# Reading an antibody interface, mutation by mutation

The target is a DUF952 domain-containing protein from Demequina, possibly just one domain of it. Its site is made largely of loops and helices, with acidic side chains lying among aromatic ones. The binder is an antibody Fv, with each chain numbered sequentially. All structures and outcomes here are computed, not measured, and real binding may differ.

Target sequence: MTILHVTRRTDWEAGRDAGSYELSGRDLTLADEGFIHFSYPHQCAATAARIWPDQPADLVVLVVDEEKARGAGVEVVDEGSTELFPHLYGALLPAWVDDVLPATWVEGAFTW

Starting design: VH: EVQLVESGAEVKKPGASVKVSCKASGYTNRLRFDHWVRQAPGQRLEWMGWIQLNPTVKKYSQKFQDRVTITRDTSASTAYMELSSLRSEDTAIYYCARGERHISDGIGHVSSYFFEYWGQGTLVTVSS VL: QSALTQPASVSGSPGQSITISCTGTSSDIGSGGGVSWFQQHPGKAPKLMLYDVSKRPSGVSSRFSGSKSGNTASLTISGLQAEDEADYYCSSRAKKNPMVFGGGTKLTVL

Backbone model:
């Protein structure tokens, strides 16, 4: 139900202001990847640590109800090799984002 | 079983265009990605570009982006690659390839493709 | 565009094991995007032998195995057979390029 996306605050704000967020991951676009990478809550901290090993202070967590995307005809597909992650097959519309949580790093652990 | 059948060999003059088709049979919705790869005689495989449907997303290799157009007709399960302004060095075998997405959980957090299905190849010869 | 480096040729006798290397960079093999290996016999399309470094598609012999360390991937073929004689290509994803290929390695079985 709830899926999470970690991004830079400024990247979120640009997508929100444009009416469409089209980044897939760190320095990746929807056009590069074909979908937007998401995580379930239990996957988020480990994923953030892998993608952001330099632990920047300006990250936010986008909280999305996948039912809003599916209700608009955009697929959310669980995909992976050893672990399944939710992938959004389309642009993320700001109206689907239920919350934007500031994130912090506490002793190397990603906290939101 | 997925099979990819490409259009027949073509002979072109410099400056012309070529459009190669790739028809899939046994296709499933999960095989929505079409990649195009070429191989000049005695040379390495070279990626040209891809198209995804739902959403429609295209990306071309920087080398080919000004001359290549990749399209897909889902009603006929056929993909197309068109290369314009042909030169003699474009003489090659052109392959279409499809496969499931390889989703890596490792560093980088990017996907790749494992390209299980390949067309038989289309020889395009460019000569004056 | 960066390319992956493979030896031009390798050879072995029937029954031996051989290893083909594929060296890239931190932006492709080292980025975690996975590594695939293709076998290509003369006049035929490439055939996928390994994906995600070491996984075999259905129908590929367990004689084919793969590994990766840092920016170098390896394909190992054990129990060499005459039909293994072919060209072998590695591929990986760079972040912006879904398929970066090696130059190919010609395997000769003597």
């Amino acid at each position: 139900m709830t899926i999470l996306h970690v991004t830079r605050r400024t990247d979120w704000e640009a997508g929100r202001d444009a009416g469409s967020y089209e980044l897939s991951g760190r320095d990746l676009t929807l056009a590069d990847e074909g979908f937007i990478h998401f995580s379930y809550p239990h996957q988020c901290a480990a994923t953030a640590a892998r993608i952001w090993p330099d632990q920047p202070a300006d990250l936010v967590v986008l909280v999305v109800d996948e039912e809003k995307a599916r209700g608009a005809g955009v697929e959310v597909v669980d995909e992976g090799s050893t672990e399944l992650f939710p992938h959004l097959y389309g642009a993320l519309l700001p109206a689907w984002v239920d919350d934007v949580l500031p994130a912090t790093w506490v002793e190397g652990a990603f906290t939101w | 079983e997925v099979q990819l059948v490409e259009s027949g060999a073509e002979v072109k003059k410099p400056g012309a265009s070529v459009k190669v088709s790739c028809k899939a049979s046994g296709y499933t919705n999960r095989l929505r990605f079409d990649h195009w790869v070429r191989q000049a005689p005695g040379q390495r495989l070279e990626w040209m570009g891809w198209i995804q449907l739902n959403p429609t997303v295209k990306k071309y290799s920087q080398k080919f982006q000004d001359r290549v157009t990749i399209t897909r007709d889902t009603s006929a399960s056929t993909a197309y690659m068109e290369l314009s302004s042909l030169r003699s060095e474009d003489t090659a075998i052109y392959y279409c390839a499809r496969g499931e997405r390889h989703i890596s959980d490792g560093i980088g957090h990017v996907s790749s493709y494992f390209f299980e299905y390949w067309g038989q190849g289309t020889l395009v010869t460019v000569s004056s | 565009q960066s390319a992956l480096t493979q030896p031009a040729s390798v050879s072995g006798s029937p029954g031996q094991s051989i290893t083909i290397s594929c060296t890239g960079t931190s932006s492709d093999i080292g980025s975690g995007g996975g590594v695939s290996w293709f076998q290509q016999h003369p006049g035929k399309a490439p055939k996928l032998m390994l994906y995600d470094v070491s996984k075999r598609p259905s129908g590929v012999s367990s004689r084919f195995s793969g590994s990766k360390s840092g920016n170098t991937a390896s394909l190992t073929i054990s129990g060499l057979q005459a039909e293994d004689e072919a060209d072998y290509y590695c591929s990986s994803r760079a972040k912006k390029n879904p398929m970066v290929f090696g130059g190919g390695t010609k395997l000769t079985v003597l």

At the outset, the heavy chain's third binding loop, CDR-H3, lies across target Phe35, His37 and the stretch from Glu79 to Thr82. Basic residues from both chains pair with target Asp32, Glu33 and Glu75. This design is our first running best.

## 1. Heavy Gly106 and Val110

Is changing heavy glycine 106 to aspartate, with valine 110 to proline, affinity-enhancing, affinity-reducing or neutral? The prediction is affinity-reducing.

Aspartate could pair with target Arg50, but only grazes it, as glycine did. Pro110 gives up valine's packing on target Leu28. Heavy Ile107 gains packing on target Phe85, while heavy His109 loses its hydrogen bonds to target His37 and heavy Ile103 its backbone pairing with target Ser81. The loop seems to shift, and either mutation could be responsible.

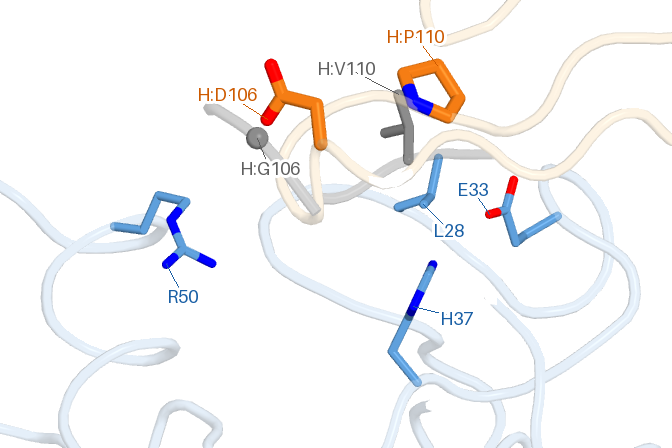
Heavy valine 110 to proline and glycine 106 to aspartate near target Leu28, Glu33, His37 and Arg50, with old side chains gray, new ones orange and target residues blue. Throughout, dashed lines are the polar contacts of just the one model drawn; the description keeps to bonds found in a majority of the models.

## 2. Heavy Gly106

Does the binder attach better after changing heavy glycine 106 to asparagine? No, it is predicted to attach about as before.

Glycine's faint contact with target Arg50 goes, and asparagine finds no steady partner. Heavy Asp105 gains a hydrogen bond to the backbone of target Ser81, while heavy His109 loses one to target His37, apparently an even trade.

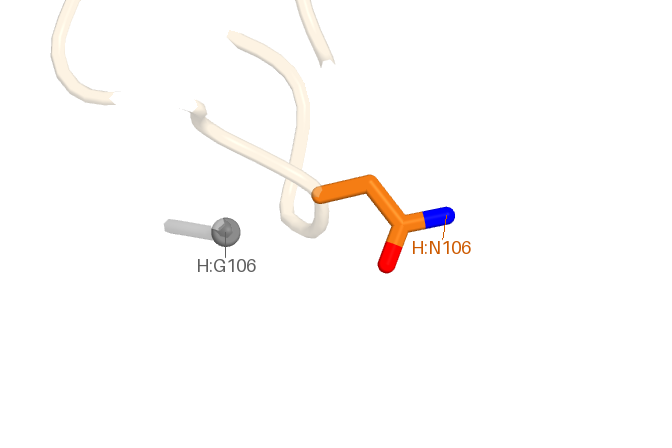
Heavy glycine 106 to asparagine, with no target residue close enough to draw.

## 3. Heavy Pro55

Does the heavy proline 55 to alanine mutant retain, exceed or fall short of the running best's binding? It is predicted to fall short.

In CDR-H2, the proline ring rests on target Tyr89 and Gly90, whereas alanine holds no steady contact. Nearby heavy Gln52 and Val57 also lose their packing on target Gly34 and Ala31. Proline probably supplies both a nonpolar surface and a loop shape that positions its neighbours.

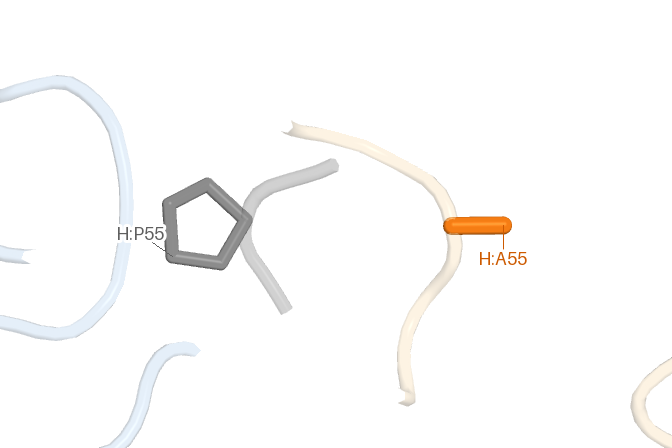
Heavy proline 55 to alanine, with the old binder laid onto the new pose and no target residue close enough to draw.

## 4. Heavy Arg32

How does heavy arginine 32 to asparagine alter recognition of the target? Predicted recognition worsens greatly.

This CDR-H1 arginine forms a salt bridge with target Glu75 and packs on target Tyr89. The mutant cannot be placed on the target with confidence, so its contacts are unknown. Short, neutral asparagine presumably lacks both the reach and the charge for the job.

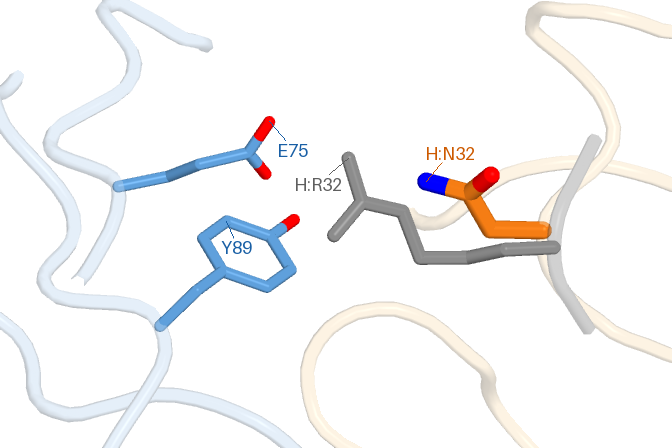
Heavy arginine 32 to asparagine, laid onto the earlier design's pose beside target Glu75 and Tyr89.

## 5. Heavy Gly106 and Tyr113

Does binding go down with heavy glycine 106 to asparagine plus tyrosine 113 to tryptophan? No, it is predicted to go up, and this mutant becomes the running best.

Tyrosine only brushed target Glu33, and neither new side chain has a steady target contact. Heavy Trp50 gains a hydrogen bond to the backbone of target Ala31, and heavy Lys59 packs on target Asp32, though CDR-H3 loses bonds to target Ser81 and Thr82. Since Asn106 alone was neutral, tryptophan probably makes the difference, at least in this pairing. Its own contacts do not explain how.

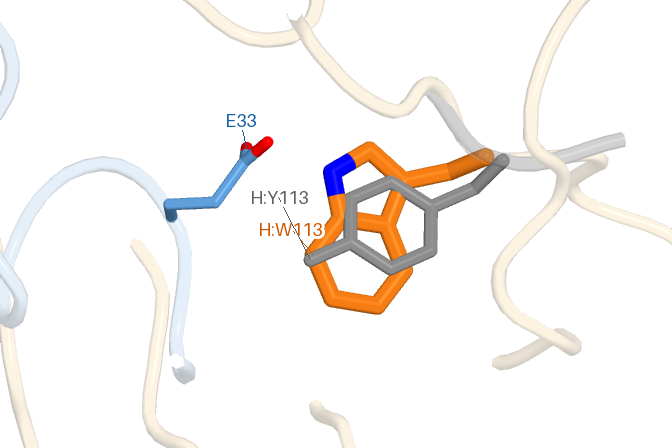
Heavy tyrosine 113 to tryptophan near target Glu33.

## 6. Heavy Ile103 and Gly108

True or false: heavy isoleucine 103 to valine, with glycine 108 to leucine, would boost affinity? False; predicted affinity stays level.

The smaller valine keeps packing on target Glu79 and His87 but drops the contact with Gly80 and a backbone bond to Ser81. Leucine just reaches target Leu28, where glycine had no steady contact. The pair is tolerated but not kept.

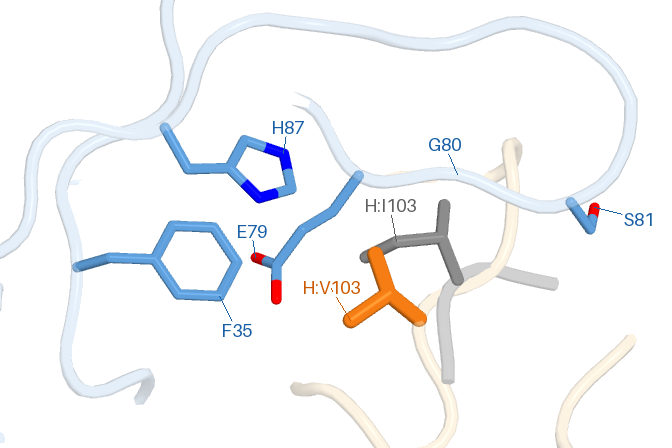
Heavy isoleucine 103 to valine among target Phe35, Glu79, Gly80, Ser81 and His87.

## 7. Heavy Ile107

Which category fits heavy isoleucine 107 to proline: enhancing, reducing or neutral? It is predicted to enhance affinity, and it joins the running best.

Isoleucine hardly met target Arg50, but proline packs against both Arg50 and Phe85. Heavy Ile103 gains packing on target Phe35, and heavy Asp105 trades a bond to target Ser81's side chain for bonds to its backbone and to Thr82. Proline sits well against aromatic rings, and its restricted backbone may also steady the loop.

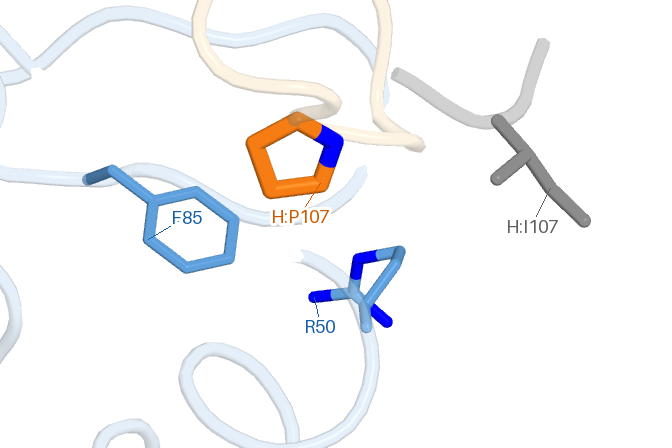
Heavy isoleucine 107 to proline beside target Arg50 and Phe85, with the old binder laid onto the new pose.

## 8. Heavy Ile103 and Val110

Would you expect better attachment from heavy isoleucine 103 to tyrosine with valine 110 to proline? The model expects much the same as before.

Tyrosine keeps isoleucine's packing and adds hydrogen bonds to target Glu79 and Tyr89. Proline packs on target Leu28, as valine did. However, heavy Asp105 and His109 lose bonds to target Glu83 and His37, respectively, which may cancel the gains. Neither mutation is carried forward.

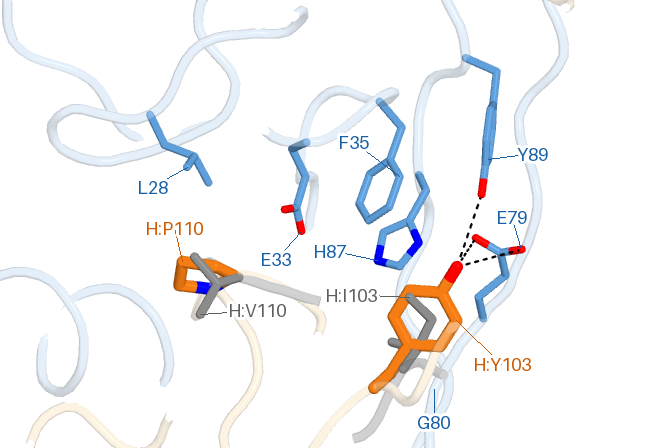
Heavy isoleucine 103 to tyrosine and valine 110 to proline, with target Leu28, Phe35, Glu79, His87 and Tyr89.

## 9. Heavy Asn29

Does heavy asparagine 29 to phenylalanine exceed, retain or fall short of the running best? It retains the predicted binding and is not adopted.

Neither side chain at this CDR-H1 position touches the target steadily, so the added ring seems to have nothing to work with.

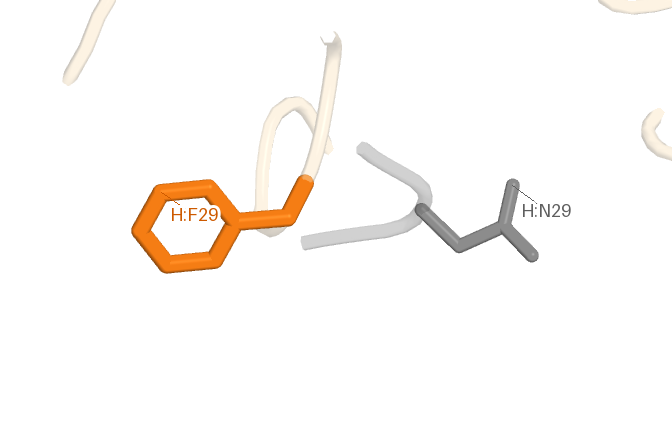
Heavy asparagine 29 to phenylalanine, with no target residue close enough to draw.

## 10. Heavy His109 and Val110

What do heavy histidine 109 to glycine and valine 110 to proline do to recognition? Predicted recognition improves, giving a new running best.

Gly109 keeps the backbone hydrogen bond to target His37 and adds one to target Arg50, which also bonds to the backbone of heavy Pro107. Pro110 preserves the packing on target Leu28. Heavy His102 takes over from Arg101 and Ile103 against target Phe35. Removing a side chain beside a rigid proline may let the backbone approach more closely, but neither mutation is tested alone, so the credit belongs to the pair.

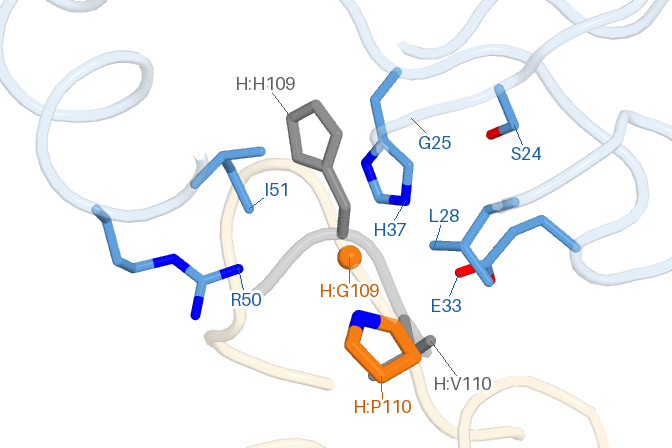
Heavy histidine 109 to glycine and valine 110 to proline, with target Leu28, Glu33, His37, Arg50 and Ile51.

## 11. Heavy Val57 and Ile103

Does binding fall after heavy valine 57 to isoleucine and isoleucine 103 to tyrosine? No, it stays level in the prediction, and the running best stands.

Ile57 extends valine's contact with target Ala31 to Leu30 and Gly34. Position 103 now only skims the target around Ser81, with either side chain. Light Lys96 loses its hydrogen bond to the backbone of target Asp27, perhaps offsetting the added packing.

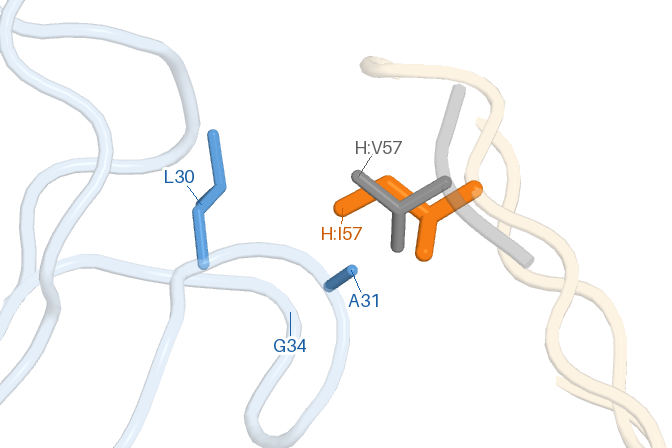
Heavy valine 57 to isoleucine beside target Leu30, Ala31 and Gly34.

## 12. Heavy Gly108 and light Lys95

True or false: heavy glycine 108 to proline, with light lysine 95 to leucine, would raise affinity? False; predicted affinity drops sharply.

Proline packs on target His37, Thr47 and Phe85, where glycine made only glancing contacts, but heavy Pro107 loses its bond to target Arg50 and its packing on Phe85. In CDR-L3, leucine still packs on target Leu28, yet gives up lysine's salt bridge to Asp27 and hydrogen bond to the Arg26 backbone. A displaced loop and a lost charge pair are both plausible causes.

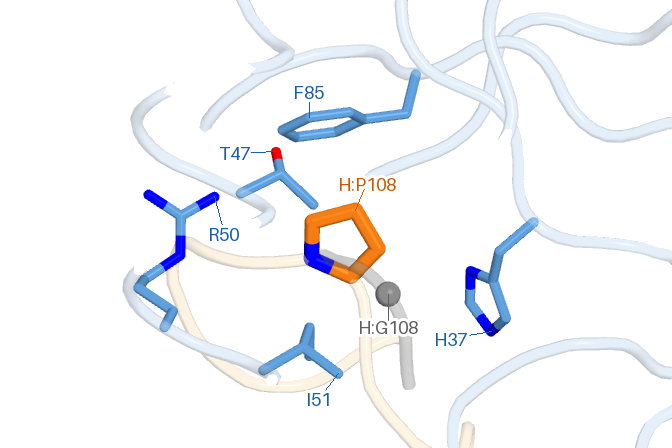
Heavy glycine 108 to proline among target His37, Thr47, Arg50, Ile51 and Phe85.

## 13. Heavy Gly108 and Ser111

How would you classify heavy glycine 108 to alanine with serine 111 to aspartate? The pair is predicted to be strongly affinity-reducing.

Serine hydrogen-bonds to target Glu33 through both backbone and side chain. Aspartate loses these bonds and sets one negative charge beside another. Alanine packs on target Arg50 and Ile51, but the backbones of heavy Pro107 and Gly109 let go of Arg50. Repulsion and crowding may both contribute.

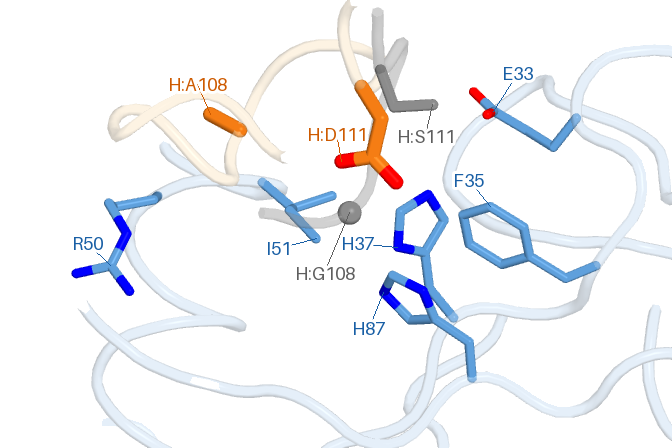
Heavy glycine 108 to alanine and serine 111 to aspartate near target Glu33, His37, Arg50 and Ile51, with the old binder laid onto the new pose.

## 14. Heavy Val57

Does the binder attach better with heavy valine 57 to isoleucine alone? No, it is predicted to attach less well.

Isoleucine again adds target Leu30 and Gly34 to the Ala31 contact. Heavy Asn106 gains packing on target Arg50, while heavy Asp105 loses it on target Ser81. These contacts do not explain the decline. Tyr103 may have compensated in mutant 11, though how is unclear.

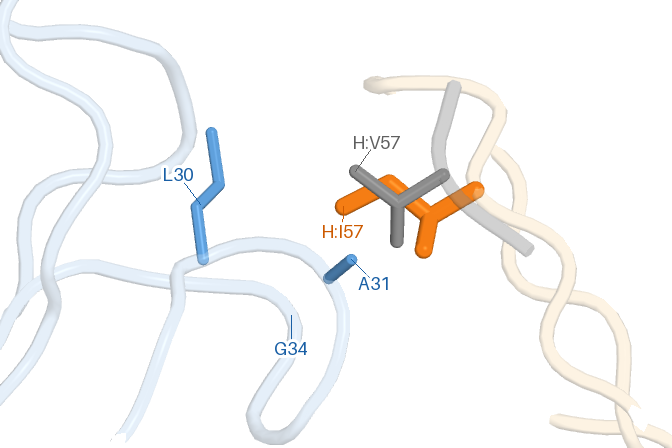
Heavy valine 57 to isoleucine, with target Leu30, Ala31 and Gly34.

## 15. Heavy Asp105

Does heavy aspartate 105 to tryptophan match, exceed or fall short of the running best? It roughly matches it in predicted binding and is not kept.

Aspartate hydrogen-bonds to the backbones and side chains of target Ser81 and Thr82. Tryptophan instead packs on target Phe35, His37, Gly80, Phe85 and His87. Aromatic packing apparently makes up for the lost polar bonds.

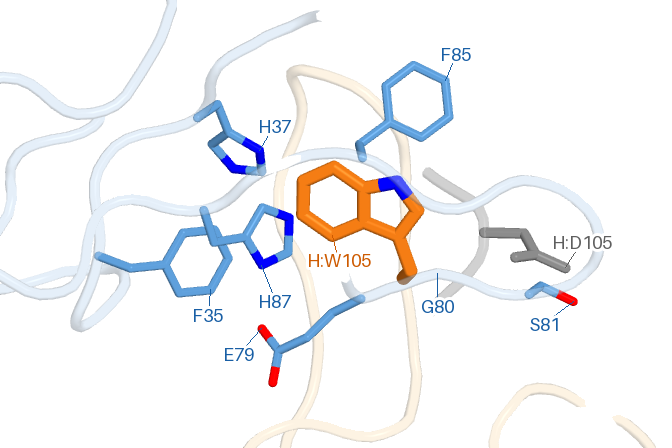
Heavy aspartate 105 to tryptophan among target Phe35, His37, Gly80, Ser81, Phe85 and His87.

## 16. Heavy Gly108 and Ser111

How does recognition respond to heavy glycine 108 to aspartate with serine 111 to threonine? It worsens in the prediction.

Threonine keeps serine's bonds to target Glu33 and adds packing on Glu33 and Phe35. Aspartate lies against nonpolar target Ile51, a poor partner for a charge. Heavy Pro107 and Gly109 again lose their bonds to target Arg50, and heavy Pro110 leaves target Leu28. Suspicion falls on position 108, though no mutant isolates it.

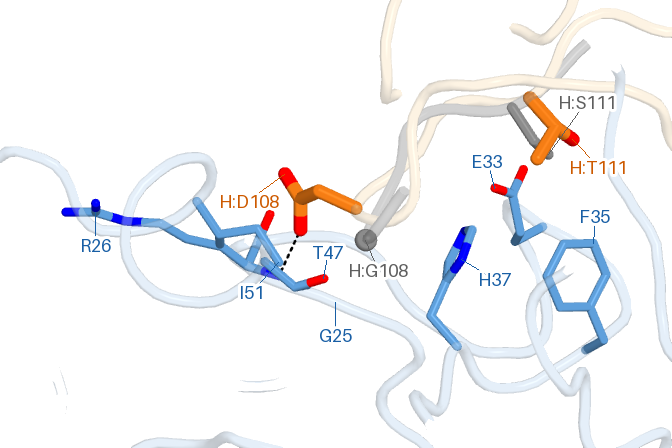
Heavy glycine 108 to aspartate and serine 111 to threonine near target Glu33, Phe35, His37, Thr47 and Ile51.

## What does this target want?

The overall best is mutant 10, carrying heavy Asn106, Pro107, Gly109, Pro110 and Trp113. It is predicted to bind far better than the start, with moderate confidence in the modelled interface.

Final design: VH: EVQLVESGAEVKKPGASVKVSCKASGYTNRLRFDHWVRQAPGQRLEWMGWIQLNPTVKKYSQKFQDRVTITRDTSASTAYMELSSLRSEDTAIYYCARGERHISDNPGGPSSWFFEYWGQGTLVTVSS VL: QSALTQPASVSGSPGQSITISCTGTSSDIGSGGGVSWFQQHPGKAPKLMLYDVSKRPSGVSSRFSGSKSGNTASLTISGLQAEDEADYYCSSRAKKNPMVFGGGTKLTVL

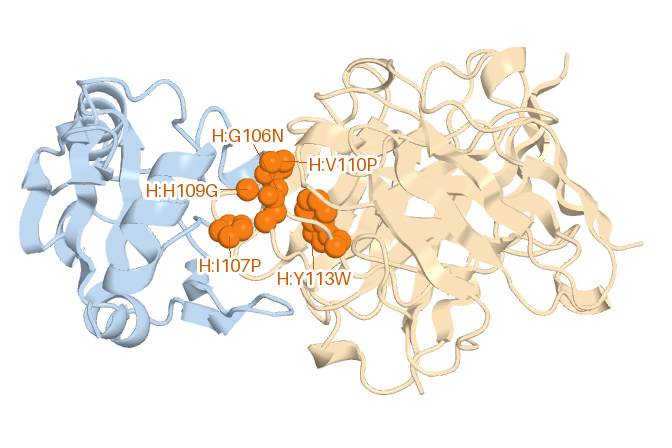
The final complex, with the target pale blue, the binder pale orange and side chains that differ from the start as orange spheres.

The predictions favor basic side chains facing the target's acids: heavy Arg32 at Glu75, heavy Lys59 and light Lys96 at Asp32, light Arg93 at Glu33, and light Lys95 at Asp27. Of these, only Arg32 is tested alone. They also favor heavy Pro55 against target Tyr89, and valine over isoleucine at heavy 57.

In CDR-H3, they favor proline at 107 against target Phe85, and the Gly109–Pro110 pair, which offers backbone bonds to target His37 and Arg50 and packing on Leu28. A hydroxyl at heavy 111 suits target Glu33, and so does tryptophan at heavy 113, which packs on it in the final model. Heavy 103 and 105 accept more varied chemistry.

The predictions argue against removing heavy Arg32 or Pro55, or placing an acid beside target Glu33. Glycine is the safer choice at heavy 108: leucine is tolerated in an earlier loop, but every replacement alongside Gly109 and Pro110 fares worse, always with a second mutation. Here, added side-chain contact seems a poor trade for the backbone bonds to target Arg50.